Interviewer: The target is a bacterial mRNA interferase: MNRGDVYWVNLDPTTGSEINKLRPCVLVGATPINQARRTVVVVPLSTSATARPPITISVSCLGKQVTAVCDQIRTVDKSRLKNVAGSLSDKDLNALDDGLRQILCL

The starting design is an 85-residue minibinder: SAYDRRILRQYARNRNAIAELLGEIPPGLAREARSIIRQLDRILRRGISPRYTREQLEDLKESAEDMLSTARVRAAEARARRANQ

Modelled complex:
Amino acid sequence: MNRGDVYWVNLDPTTGSEINKLRPCVLVGATPINQARRTVVVVPLSTSATARPPITISVSCLGKQVTAVCDQIRTVDKSRLKNVAGSLSDKDLNALDDGLRQILCL
Amino acid sequence: SAYDRRILRQYARNRNAIAELLGEIPPGLAREARSIIRQLDRILRRGISPRYTREQLEDLKESAEDMLSTARVRAAEARARRANQ
Repeated sequence: MNRGDVYWVNLDPTTGSEINKLRPCVLVGATPINQARRTVVVVPLSTSATARPPITISVSCLGKQVTAVCDQIRTVDKSRLKNVAGSLSDKDLNALDDGLRQILCL
Repeated sequence: SAYDRRILRQYARNRNAIAELLGEIPPGLAREARSIIRQLDRILRRGISPRYTREQLEDLKESAEDMLSTARVRAAEARARRANQ
């Protein structure tokens, strides 16, 4: 579970309905922390959102350009991570880092 | 409603496209793809329940679209490996 890896994640399996929210998400937490803890920090990707930096960042994944939704950064339990979907390039991960730094005021 | 007909048509299209790829993708991904197919099939069979919000229906559409994109990439990779053997 490396930083920049993209997993299929079950974000919200029950809000009183039968519909699960299965989304591709990029791991943004440090790799040693991902290995050591029960939870990981993720940013979801969207194929329908328009990129508007720094809040949403265009990245290449899933065979096309998708949008990392930085303001939906969250922790998830590792049991919610399903299958690896891909990984971000260093360039795209750096762009995501810049967006996160800005929205988190770091 | 026009929204209901449109989203059900999109569900059916995406469901069928994912199903065609199930034999060409890794078993773990196929398991998740079947889970999405099962949800789409339930709604296609029963219709849109009033309990579902538009946000929930759009989330399922997005999940299906994301799965289809992933499955196409994985299937293309598998076909490329066969061609190089």

How does it sit on the target?

Designer: Every structure here is computed, and every effect on binding is a judgment of a modelled interface, not a measurement. The binder mainly uses its second and third helices. Helix 2 and its neighbouring loops run from target K82 and N83, past target L22, to the target loop holding E18 and I19. On helix 3, D59 forms a salt bridge with target K21, E62 hydrogen bonds to target S46 and T47, and D66, M67 and T70 gather around target W8. Binder R74 reaches the backbone of target A85.

Interviewer: What happens with L57H and S69T, both on helix 3?

Designer: That mutant is a poorer predicted binder. Originally, L57 grazes target I19 and S69 hydrogen bonds to target K64. The mutant cannot be placed reliably, so there are no new contacts to show whether the more polar histidine or the branched threonine is responsible. The starting design remains the current lead.

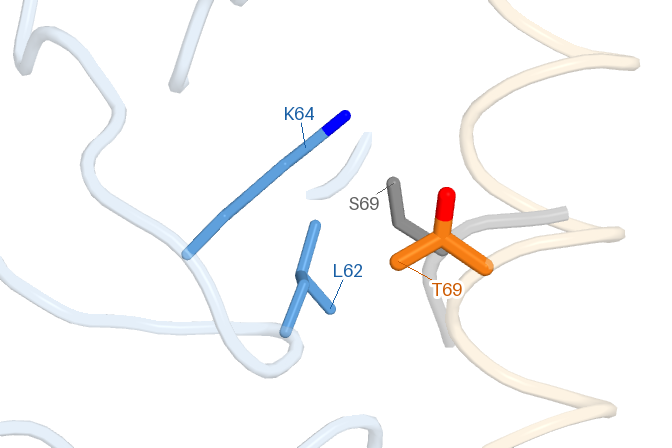
S69T near target L62 and K64, with the old side chain gray, the new one orange and target residues blue. Here and below, any dashes link polar atoms that lie close in one sampled model; the discussion ignores those that don't recur across predictions.

Interviewer: How about R42Q, Q56N and E62Q?

Designer: Predicted binding is about unchanged, so these are not kept. On helix 2, Q42 hydrogen bonds to target E18, where arginine packed. On helix 3, N56 gives up a faint contact with target I19. Q62 trades glutamate's hydrogen bonds to target S46 and T47 for bonds to target T47 and S48, and rests against target R23. These polar replacements may simply offer comparable interactions.

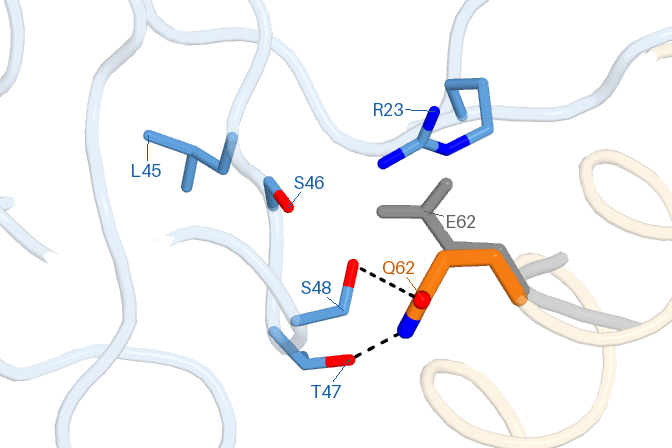
E62Q beside target R23, S46, T47 and S48.

Interviewer: And G28N, I43M and L60F?

Designer: Together they bring a predicted loss. In the current lead, the loop residue G28 makes a backbone hydrogen bond to target N83, while I43 lies against target I19 and L60 brushes it. The mutant has no dependable pose. Reduced loop flexibility or crowding around target I19 could each contribute.

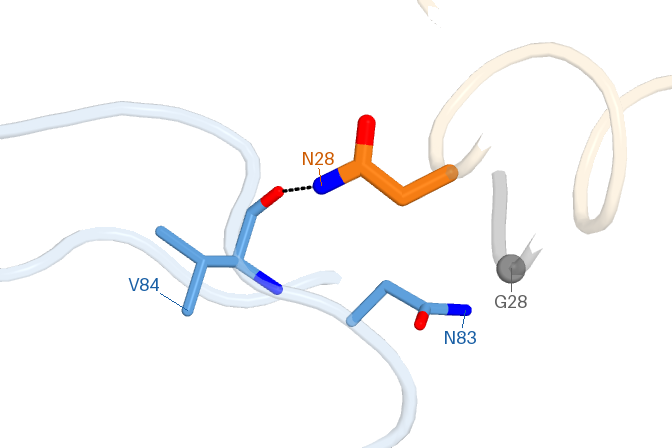
G28N with target N83 and V84.

Interviewer: What do L29E and E32S do?

Designer: They make a better predicted binder, which becomes the current lead. On helix 2, E32 rested against target K82, whereas S32 hydrogen bonds to target N83. In the loop, E29 keeps leucine's light contacts and also skims target V84 and A85. Binder Q39 gains packing on target I19, though G28 loses its hydrogen bond. A short polar residue may suit position 32, but the two mutations are not separated.

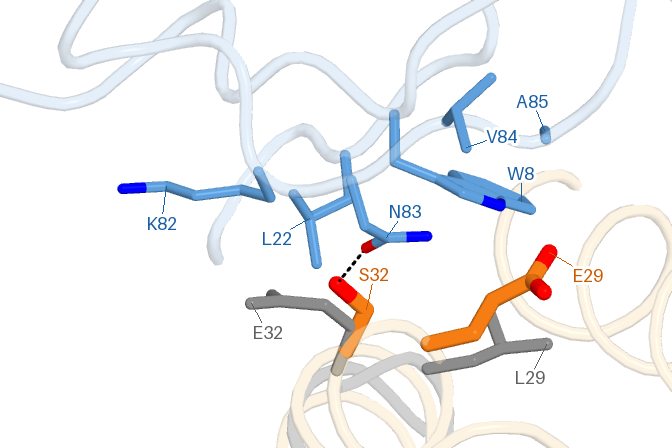
E32S and L29E among target W8, K82, N83, V84 and A85.

Interviewer: From there, what about S32W, D66Q and T70Y?

Designer: The result is a predicted loss. W32 exchanges the hydrogen bond to target N83 for packing against target W8 and L22. Y70 lies against target W8, L62 and A85, where threonine made little contact. Neutral Q66 bonds to the backbone of target L45 but loses aspartate's salt bridge with target R23. Added packing apparently fails to repay the lost polar interactions.

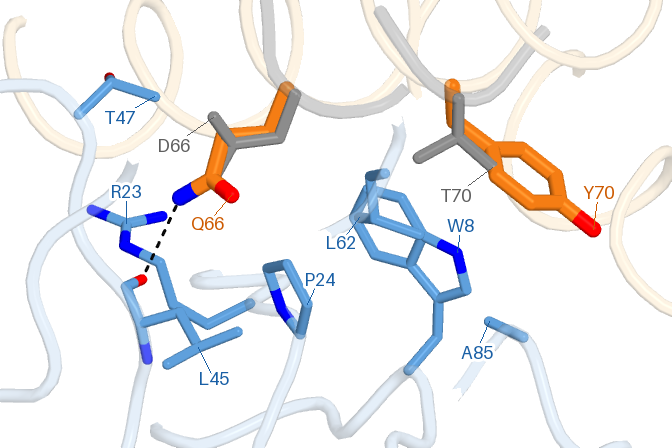
D66Q and T70Y facing target W8, R23, L45, L62 and A85.

Interviewer: Suppose helix 3 takes D66E, T70D and R74H?

Designer: This is a poorer predicted binder. E66 preserves the salt bridge with target R23, and D70 settles against target L62, which threonine only grazed. H74, however, loses arginine's hydrogen bond to the backbone of target A85. That shorter reach, or a charge beside a leucine, could explain the loss.

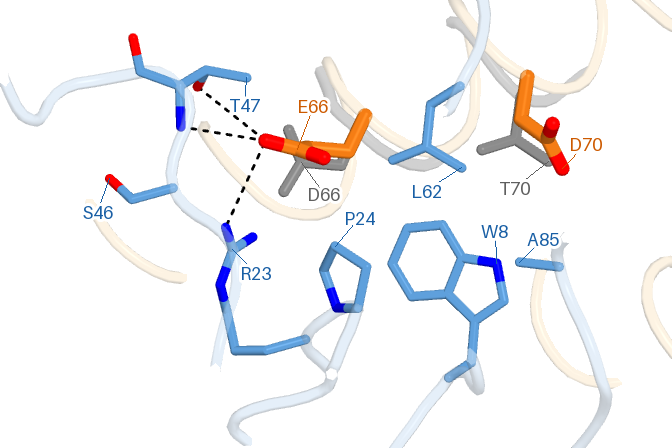
D66E and T70D with target W8, R23, T47 and L62.

Interviewer: What comes of E29Q, L57I and D59S?

Designer: A large predicted loss, and the mutant has no credible placement. In the current lead, E29 and L57 touch the target only lightly, while D59 pairs with target K21. Serine cannot make that salt bridge, so D59S is a natural suspect, though it is not isolated here.

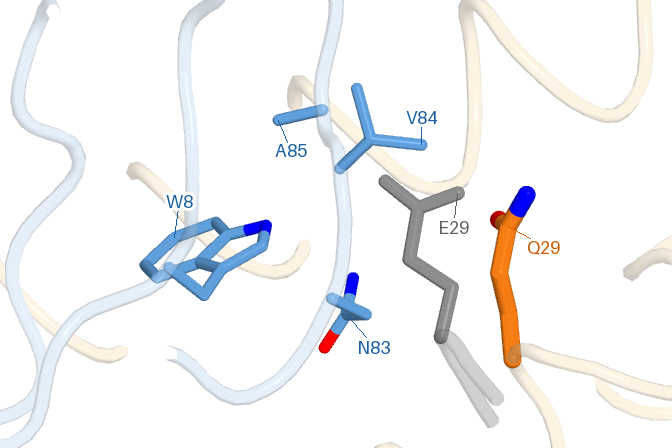
E29Q laid onto the earlier design's pose, near target W8, N83, V84 and A85.

Interviewer: What about L22I alone, on the binder's first helix?

Designer: It gives a predicted gain and joins L29E and E32S in the current lead. Neither leucine nor isoleucine makes steady contact with the target, so contacts don't explain it. An effect on the binder's own packing is possible.

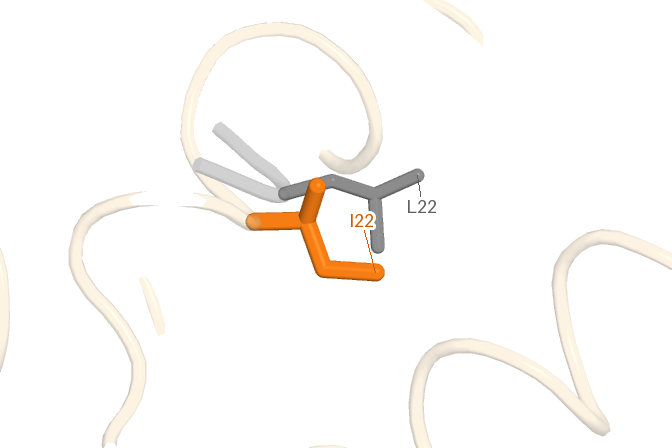
Binder mutation L22I, with no target residue close enough to draw.

Interviewer: How does Q56M fare?

Designer: It is a poorer predicted binder. Both glutamine and methionine just skim target I19 from helix 3. The more hydrophobic side chain finds no extra packing, but the contacts leave the loss unexplained.

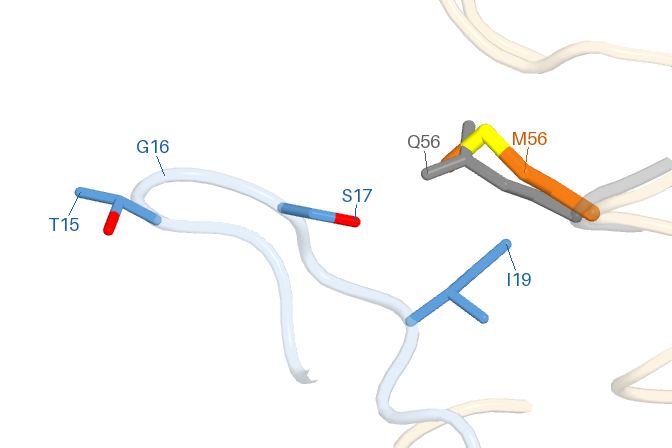
Q56M near target T15, G16, S17 and I19.

Interviewer: And L60M, a turn along that helix?

Designer: That is a predicted loss. Both side chains sit against target I19. Farther away, binder I36 gains contact with target L22, but E29 loses its contacts with target N83 and V84, and S32 comes off target W8. Replacing leucine may shift how the whole binder is seated.

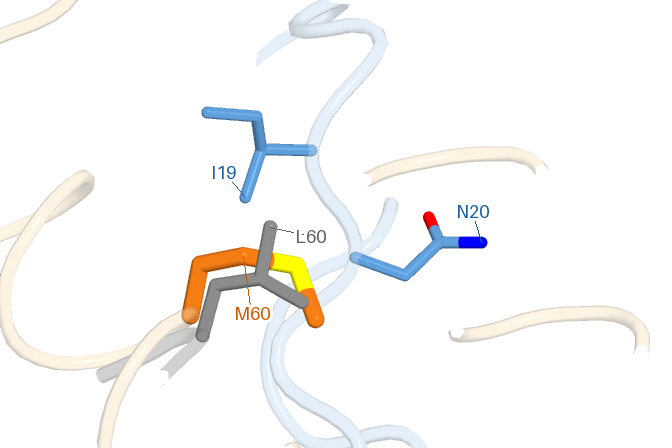
L60M beside target I19 and N20.

Interviewer: What about G28Y, S32E and Q39R?

Designer: This mutant is a far poorer predicted binder. In the current lead, G28 lies lightly against target N83, S32 hydrogen bonds to it and touches target W8, and Q39 bonds to the backbone of target N20. All the replacements are larger and might crowd this side of the interface, but no trustworthy pose confirms that.

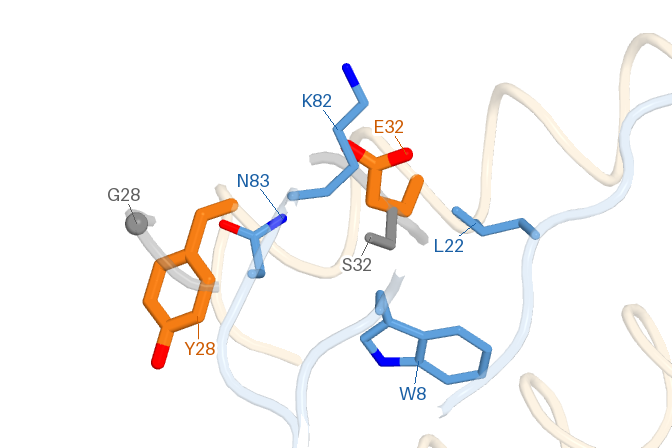
S32E and G28Y with target W8, L22, K82 and N83.

Interviewer: What does D59F do by itself?

Designer: It causes a large predicted loss. Aspartate's salt bridge with target K21 is impossible for phenylalanine, and the mutant finds no convincing pose. Since the mutant carrying the small serine also fared badly, the missing charge is a likelier common cause than bulk.

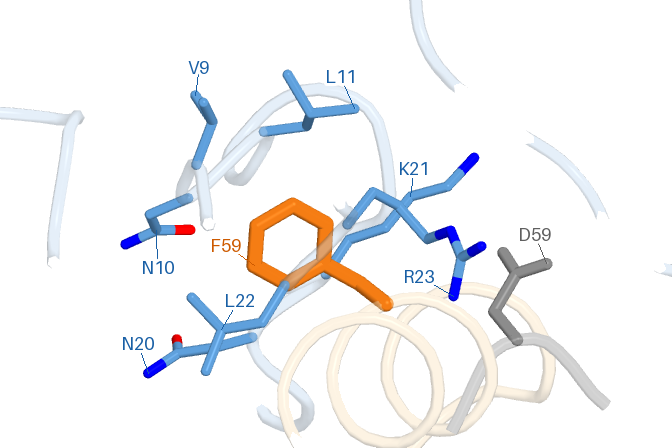
D59F laid onto the earlier design's pose, near target N20, K21, L22 and R23.

Interviewer: And Q56F?

Designer: A far poorer predicted binder results. Glutamine only brushed target I19, and with phenylalanine the binder's placement becomes uncertain. Asparagine was tolerated alongside other mutations, while methionine and phenylalanine each lose alone, suggesting that position 56 prefers a modest polar side chain.

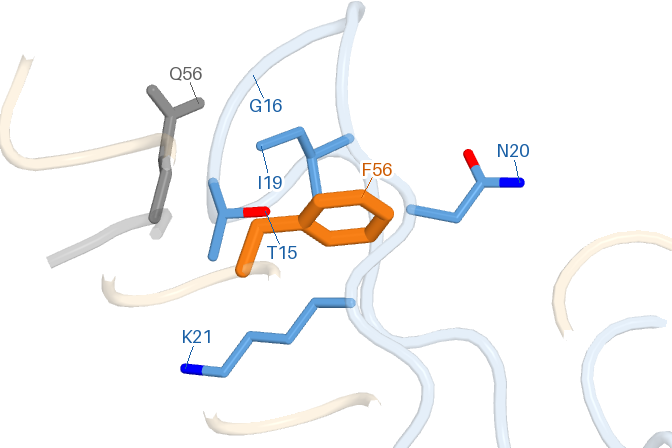
Q56F laid onto the earlier design's pose, near target T15, G16 and I19.

Interviewer: What happens with I7L, R31D and S32D?

Designer: They give a large predicted gain, and all enter the current lead. Position 7, on helix 1, has no steady target contact either way. R31 only grazed target K82 and N83, whereas D31 makes a backbone hydrogen bond to target N83. D32 keeps serine's backbone bond to that residue and its packing on target W8, trading the other hydrogen bond for packing against target N83.

Elsewhere, binder G28, I36 and S69 regain contacts with target N83, L22 and K64 respectively, while E29 loses its hold on target N83 and V84, and E62 its packing on target T47. Acidic residues may suit the vicinity of target K82, and aspartate often stabilizes the start of a helix, but no single mutation can take the credit.

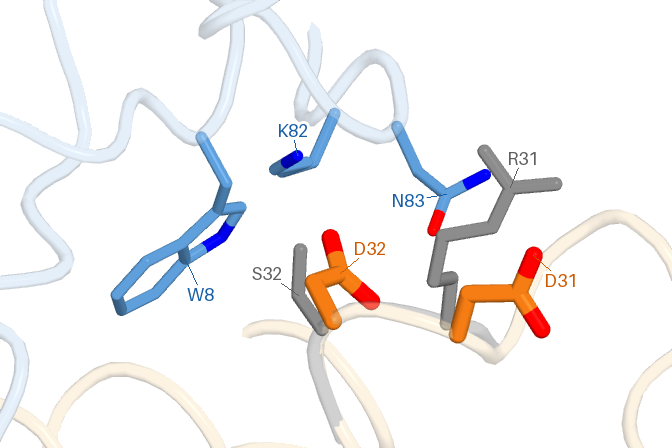
S32D and R31D beside target W8, K82 and N83.

Interviewer: How about A30I, I43P and S69M?

Designer: The predicted loss is large, with no reliable pose. Beforehand, A30 skims target N83, I43 rests on target I19, and S69 hydrogen bonds to target K64. Proline could disrupt helix 2, and methionine lacks serine's hydroxyl, so there are several plausible causes.

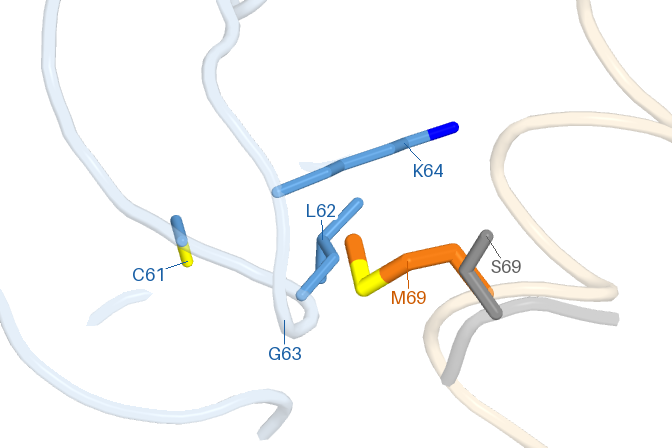
S69M laid onto the earlier design's pose, near target L62, G63 and K64.

Interviewer: And R51F with D66F?

Designer: That pair makes a far poorer predicted binder. R51, in a binder loop, forms a salt bridge with target E18. D66 pairs with target R23 and K64 while nestling against target W8, T47 and L62. The mutant's placement is unresolved, but phenylalanine can supply neither charge, which probably matters.

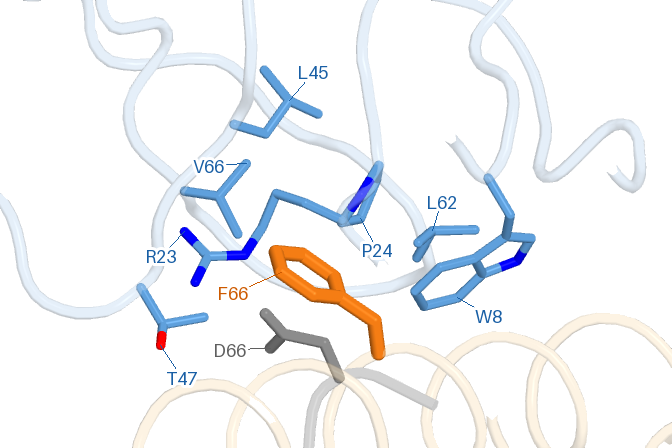
D66F among target W8, R23, T47 and L62.

Interviewer: What about R51Q and R74K?

Designer: They produce a large predicted loss. Q51 drops the salt bridge with target E18. R74 hydrogen bonded to the backbone of target V84, whereas K74 merely brushes target A85 despite keeping the charge. The bonds from binder D31 and D32 to target N83 are also lost or rearranged. Either arginine, or both, may help anchor the binder.

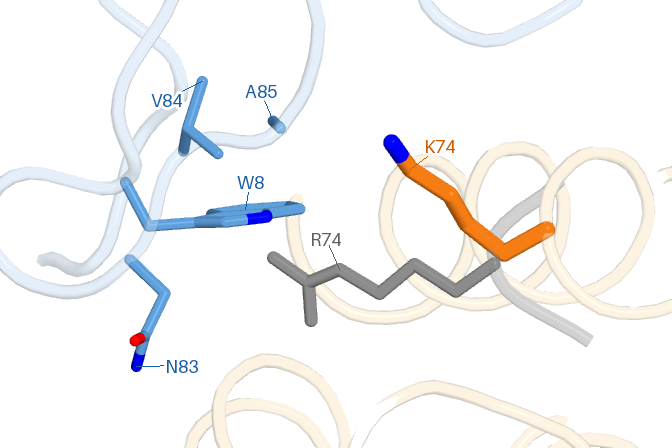
R74K near target W8, N83, V84 and A85.

Interviewer: Which design comes out best overall?

Designer: The one carrying I7L, L22I, L29E, R31D and E32D, the last reached by way of serine. It is a far better predicted binder than the start, with a confidently modelled interface.

Its sequence is: SAYDRRLLRQYARNRNAIAELIGEIPPGEADDARSIIRQLDRILRRGISPRYTREQLEDLKESAEDMLSTARVRAAEARARRANQ

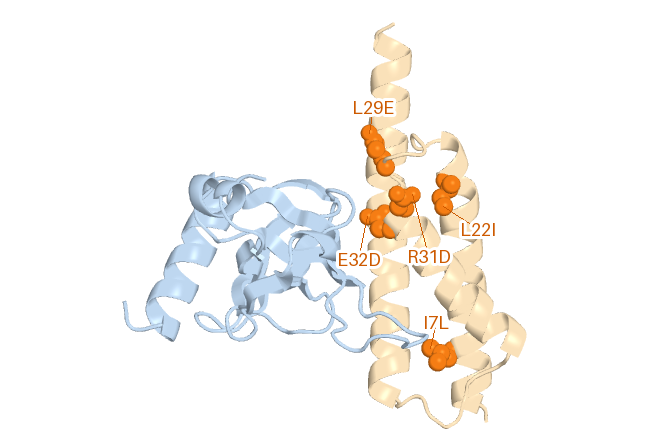
The whole final complex, with the target pale blue, the binder pale orange and side chains that differ from the start as orange spheres.

Interviewer: So what does this target want from a binder?

Designer: The predictions favor matched charges around compact hydrophobic contacts. Helix 3 offers acids: D59 for target K21, E62 for target R23, and D66 for target R23 and K64. The evidence is clearest for D59, while position 62 tolerated glutamine in combination. Target E18 is met by binder R46 and R51, and R74 reaches the target backbone at V84.

Binder I43, Y52 and L60 cover target I19, I36 meets target L22, and M67 and T70 lie against target W8. Near target N83, the favored design has glycine at 28 and aspartates at 31 and 32. Binder Q39 and S69 add hydrogen bonds to target N20 and K64.

The predictions argue against methionine or phenylalanine at binder position 56, phenylalanine at 59 and methionine at 60. Less directly, since those mutations came in groups, they discourage bulky residues at 28, 32, 66 and 69, proline within helix 2, and replacing R51 or R74. They favor keeping the salt bridges and short polar side chains over adding hydrophobic bulk.